Side-chain chemistry of a minibinder against GreA

This site on the bacterial transcription elongation factor GreA poses a mixed chemical problem. Prolines and aliphatic side chains lie among polar loops and charges of both signs, so a binder has to cover nonpolar surface while accommodating groups that would otherwise face water. All structures and outcomes here were computed, with each verdict coming from a prediction and none from an experiment.

The target sequence was: MPKDVILTPDGLAKLKSELEHLSTEKRREVAARIKEAREFGDISENAEYDDAKNEQAMLESKIAQLEEKLRAATVIDSRSVGTDVVGIGSSVQVADSQSGKSDTYVIVGSAEANPAERKLSNESPVGKALIGRKAGETATVQLPNGKQRELRITKIDIGLR

The starting minibinder was: GPRGLLKAIYAEIKKEYPTLEERYDTFKKIFEKLAAKSPELFDDEVKKFMHAIVEEDLFEQEDKEQ

The binder's third helix made most of the starting contacts, while Leu20 and Tyr24 of its second helix met the GreA loop from Ala113 to Ala116. Each variant was made from the current lead, initially this starting design, and compared with it.

E65D, in the binder's C-terminal tail, left the ranking about the same and was not kept. Glu65 had hydrogen-bonded through its backbone to GreA Lys101, whereas Asp65 only grazed that residue, suggesting that the contact contributed little.

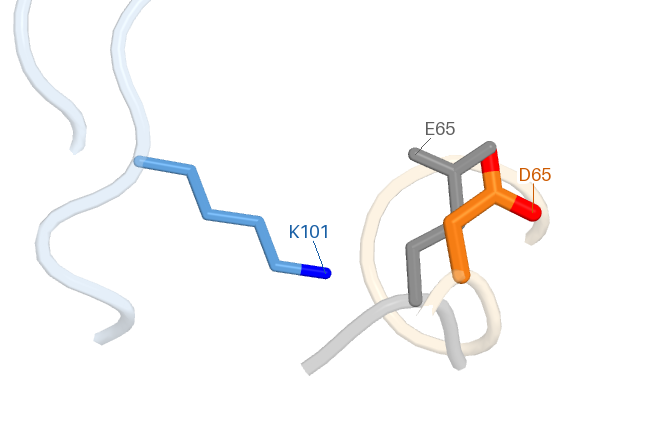
E65D beside GreA Lys101, with the old side chain in gray, the new one in orange and target residues in blue. Throughout, dashed lines are the polar contacts of just the one model drawn; the description keeps to bonds found in a majority of the models.

E62D, near the end of the third helix, also ranked level with the start and was set aside. The shorter acid kept the salt bridge to GreA Arg118 and added one to Lys101, but remained close to the like charge of the target's Asp103.

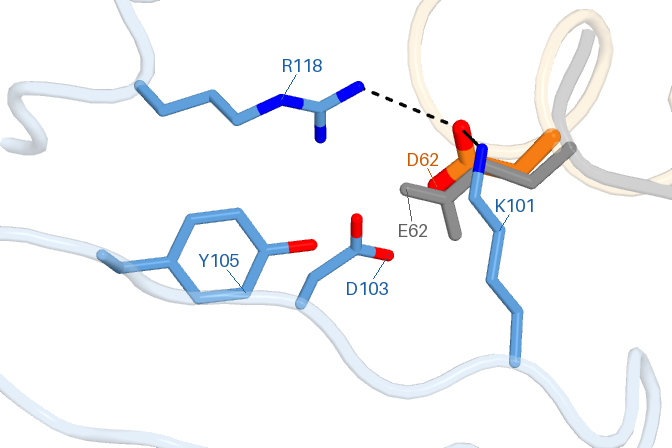
E62D among GreA Lys101, Asp103, Tyr105 and Arg118.

E55R, midway along the third helix, was predicted to bind far worse. Glu55 had rested against GreA Leu120 and Val126, hydrogen-bonding to Ser124 and the Val126 backbone. Arginine is longer, positive and unable to replace a carboxylate as an acceptor, which may explain why this variant could not be placed reliably on the target.

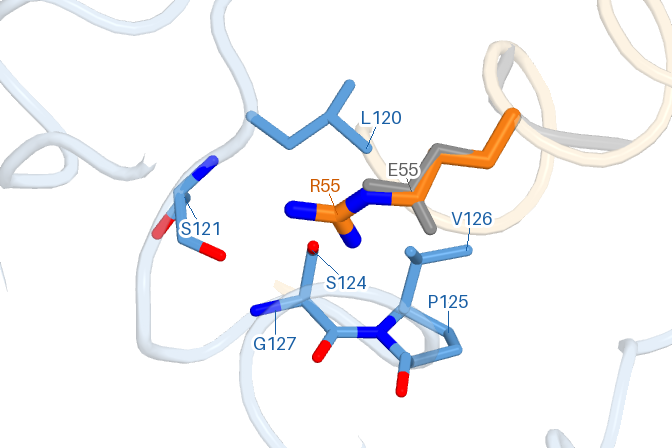
E55R laid onto the earlier design's pose, near GreA Leu120, Ser124 and Val126.

D44R, early in the third helix, increased predicted affinity and became the current lead. Asp44 had lacked a steady partner, while Arg44 formed a salt bridge with GreA Glu123. Either the new pairing or the removal of an acid near that glutamate could have helped. Binder Leu58 and Gln66 also gained contacts with the target's Arg118 and Lys101, respectively.

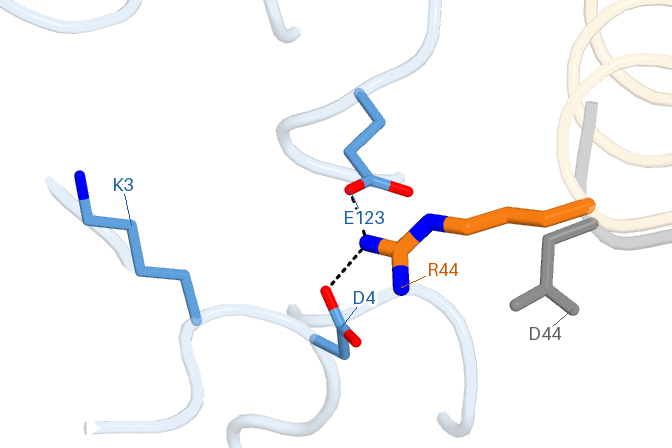
D44R with GreA Lys3, Asp4 and Glu123.

E62K ranked higher and was carried forward alongside D44R. Glu62 had paired with GreA Arg118 but sat near two target acids, Asp96 and Asp103. Lys62 lay against the target's Lys101 and Asp103 and hydrogen-bonded to the Ser102 backbone. Since shortening the acid had made no difference, relief of repulsion between acids seemed a likely benefit, apparently worth placing a positive charge near Arg118.

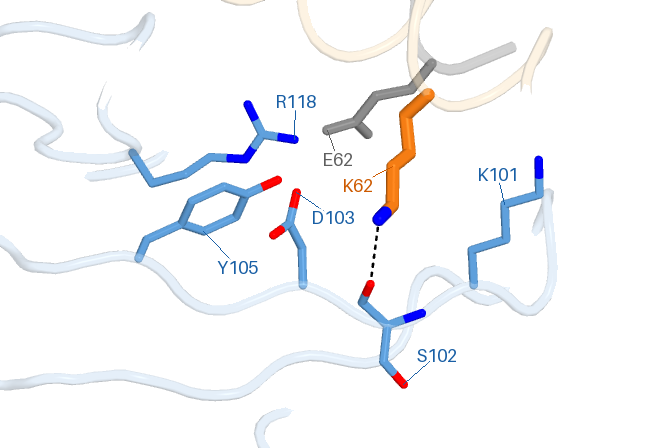
E62K with GreA Lys101, Ser102, Asp103 and Arg118.

E56W, in the third helix, was predicted to weaken binding greatly. Tryptophan still lay against GreA Pro144 and Asn145, but the glutamate's hydrogen bonds to the side chain and backbone of Asn145 were gone. Covering this loop was apparently no substitute for polar pairing, even though binder Lys7 picked up a hydrogen bond to the same asparagine.

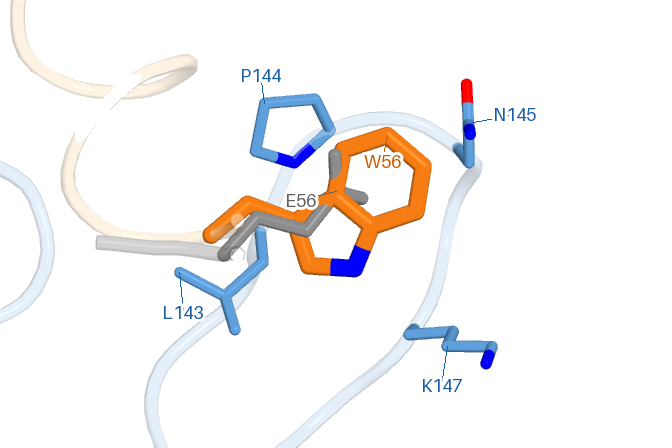
E56W beside GreA Leu143, Pro144 and Asn145.

F59H, a turn further along, ranked far lower. Phe59 had nestled against GreA Val126, Leu143, Arg149 and Leu151, a largely hydrophobic patch. The smaller, more polar imidazole probably suited that surface poorly, although the variant yielded no dependable arrangement in which to inspect its contacts.

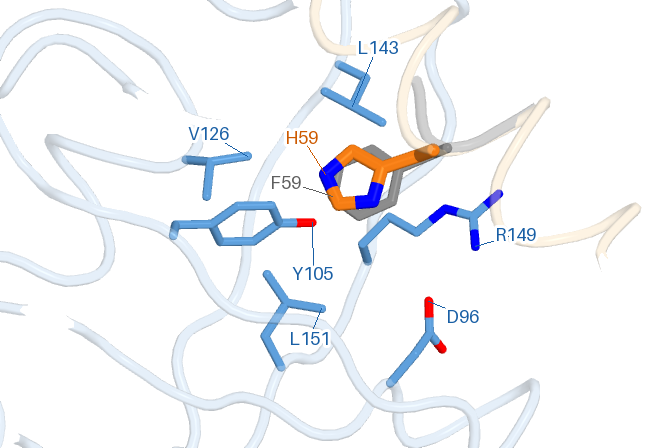
F59H with GreA Val126, Leu143, Arg149 and Leu151.

With E60K, predicted affinity was essentially unchanged, and the current lead stood. Either side chain at this third-helix position only brushed GreA Asn145, so the charge reversal presumably had little to act on.

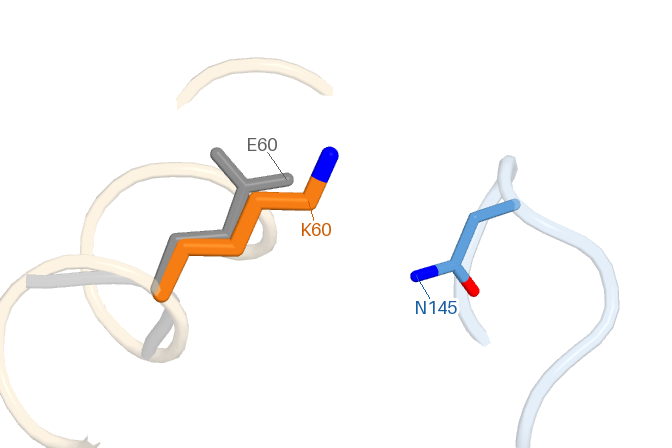
E60K near GreA Asn145.

L20Y, in the second helix, sharply decreased predicted affinity. Leu20 had touched GreA Ala116, and tyrosine reached Pro115 as well. Elsewhere, however, binder Arg44 and His51 lost their respective contacts with the target's Lys3 and Ala113. The larger ring may have changed how the binder sat against the loop.

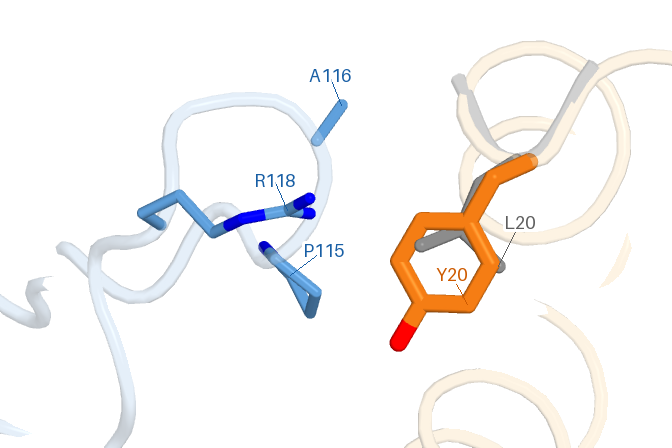
L20Y beside GreA Pro115, Ala116 and Arg118.

E55Y ranked far worse than the current lead. As with arginine, no trustworthy binding geometry emerged. Both replacements were bulkier than glutamate and lacked its carboxylate, pointing to a need for a compact acceptor facing GreA Ser124 and the Val126 backbone.

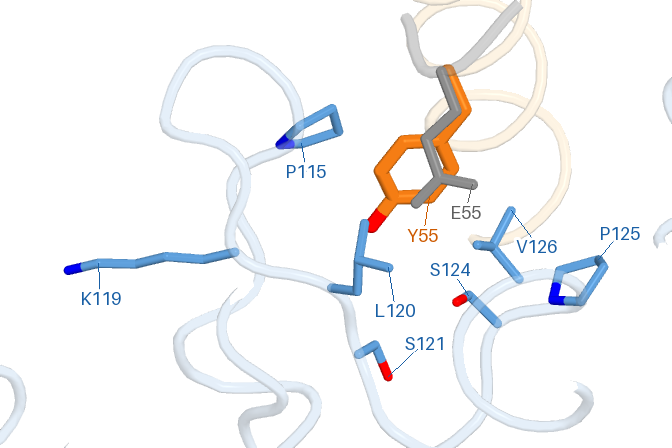
E55Y with GreA Leu120, Ser124, Pro125 and Val126.

K48A, in the third helix, was predicted to strengthen binding and joined the current lead. Alanine still touched GreA Glu123, with which the lysine had made contact but no salt bridge. Binder Lys7 gained a hydrogen bond to the backbone of GreA Pro144, while binder Arg44 left GreA Lys3. Trimming a long side chain may have let the helix settle more comfortably.

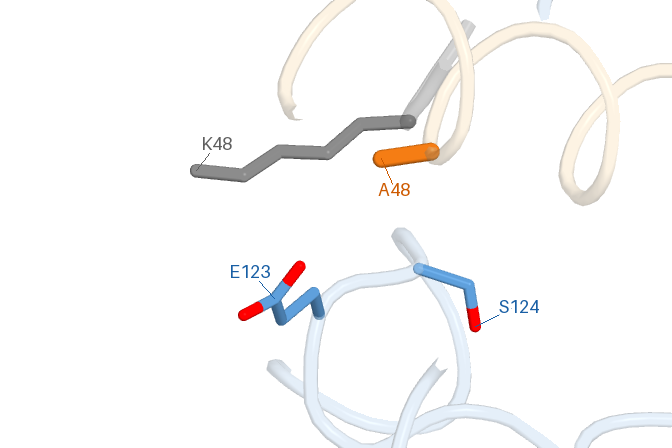
K48A next to GreA Glu123 and Ser124.

K47L, at the neighbouring position, made no appreciable difference to the ranking and was not retained. It removed a positive charge near GreA Lys69 and left a leucine that scarcely reached the target's Ser110. That repulsion had probably cost little.

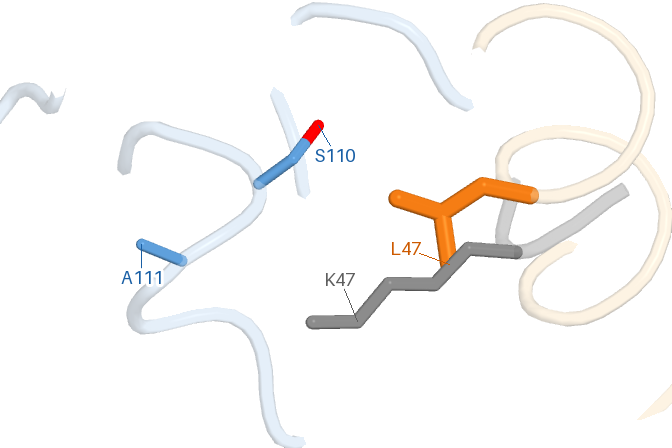
K47L near GreA Ser110 and Ala111.

H51F, also in the third helix, was predicted to bind about equally well, so histidine stayed. His51 had contacted GreA Ala113 and Pro115, whereas phenylalanine spread across Ser110, Ala113, Ser121 and Ser124. A nonpolar ring may gain little from serines, and binder Lys7 also lost its hydrogen bond to the target.

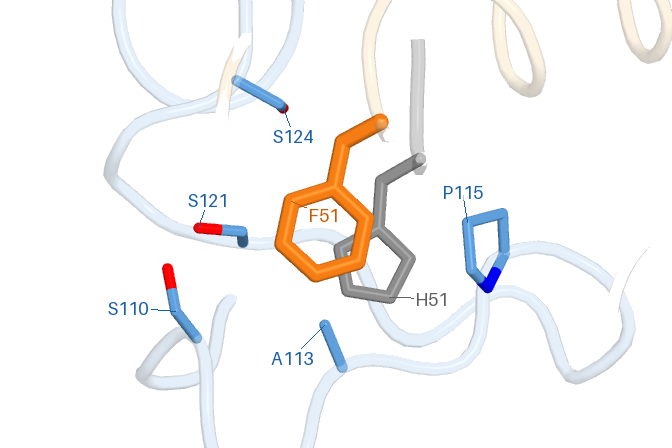
H51F among GreA Ser110, Ala113, Pro115, Ser121 and Ser124.

A52G ranked better and was added to the current lead. Ala52 had sat against GreA Pro125 and Pro144; glycine hardly touched either, but the adjacent binder Ile53 now met Pro144. Glycine usually costs helix stability, so removing the methyl group may have repaid that cost with an easier fit against the prolines. The gain came despite the loss of a salt bridge that binder Lys62 had by then formed with GreA Asp103.

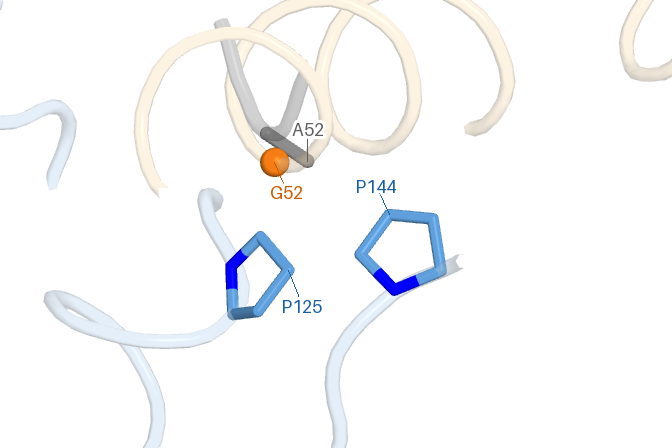
A52G with GreA Pro125 and Pro144.

R44A left predicted affinity about where it was, and arginine was retained. Alanine gave up the salt bridge and made only glancing contact with GreA Glu123. The bridge therefore looked dispensable in this background, and the earlier benefit of D44R may have come mainly from removing the aspartate.

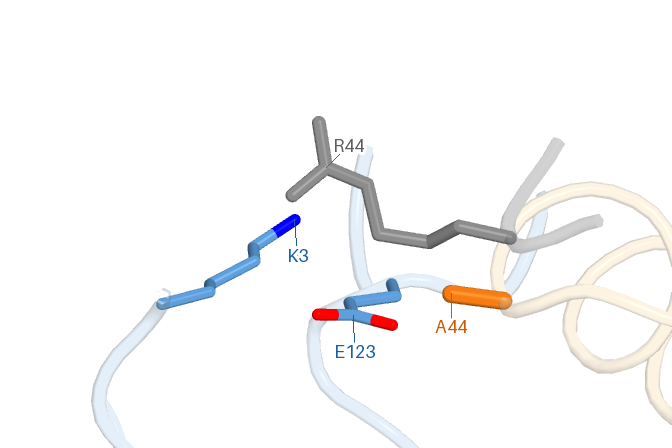
R44A with GreA Lys3 and Glu123.

A48W was predicted to bind worse. Tryptophan exchanged alanine's contact with GreA Glu123 for Ser124, Pro125 and Lys128. Binder Leu20 and His51 also gained contacts, but Lys7 came away from the target's Pro144 and Arg44 no longer rested on its Glu123. With alanine outranking both lysine and tryptophan, bulk here seemed to interfere with the surrounding fit.

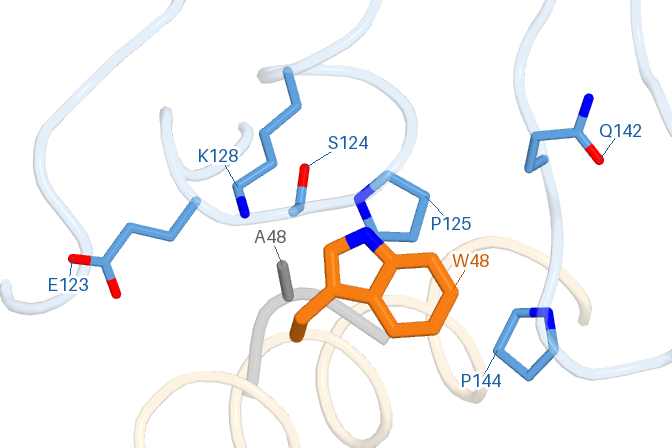
A48W among GreA Glu123, Ser124, Pro125, Lys128 and Pro144.

E55F brought a large decrease in predicted affinity. The ring found a place against GreA Pro115, Leu120 and Val126, but could not reproduce the hydrogen bonds to Ser124 and the Val126 backbone. Together with the arginine and tyrosine variants, this suggested that the position depended on the carboxylate's polar contacts.

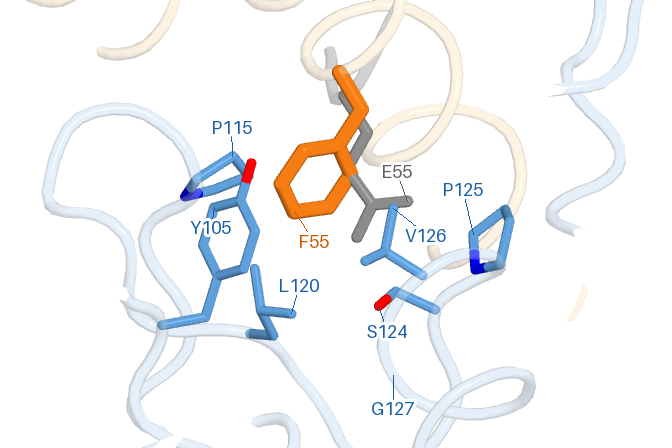
E55F with GreA Pro115, Leu120, Ser124 and Val126.

H51N ranked lower and was dropped. Asparagine lost histidine's contact with GreA Ala113 and only skimmed Ser121 and Ser124, and a salt bridge gained between binder Glu32 and GreA Lys62 did not make up the difference. Because phenylalanine had been tolerated, a ring able to reach the target's Ala113 seemed more important than polarity.

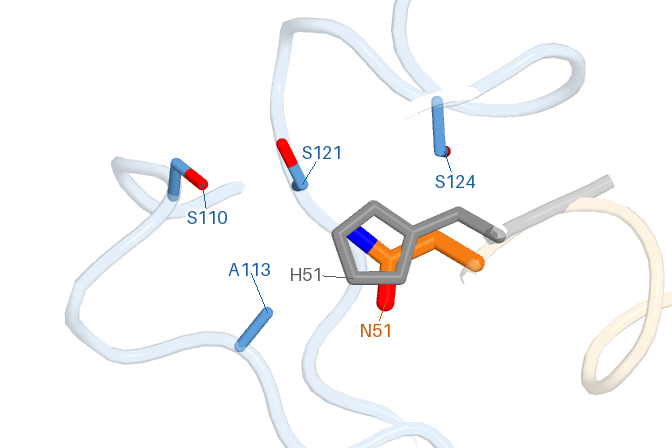
H51N near GreA Ser110, Ala113, Ser121 and Ser124.

The best design overall carried D44R/K48A/A52G/E62K. It ranked far higher than the start, and its interface was predicted with confidence.

Its sequence was: GPRGLLKAIYAEIKKEYPTLEERYDTFKKIFEKLAAKSPELFDREVKAFMHGIVEEDLFEQKDKEQ

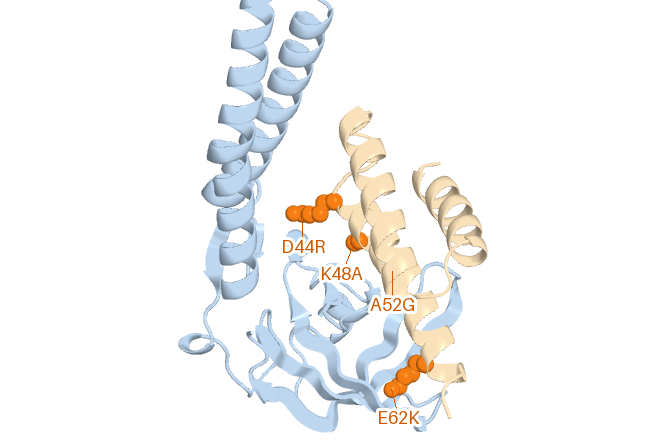
The whole final complex, with GreA in pale blue, the binder in pale orange and the side chains changed by D44R/K48A/A52G/E62K as orange spheres.

Taken together, the predictions favored an interface carried by three positions on the binder's third helix: Glu55 accepting hydrogen bonds from GreA Ser124 and the Val126 backbone, Glu56 pairing with the backbone of GreA Asn145, and Phe59 covering the target's Val126, Leu143 and Leu151. Around them, the preferred binder had leucine at 20, a ring at 51, small residues at 48 and 52, a non-acidic residue at 44 and lysine at 62. Binder positions 47, 60 and 65 tolerated the mutations tried. The predictions argued against trading the central glutamates for bulkier residues, making position 59 polar, enlarging 20 or 48, and leaving acids near the target's Asp103 and Glu123.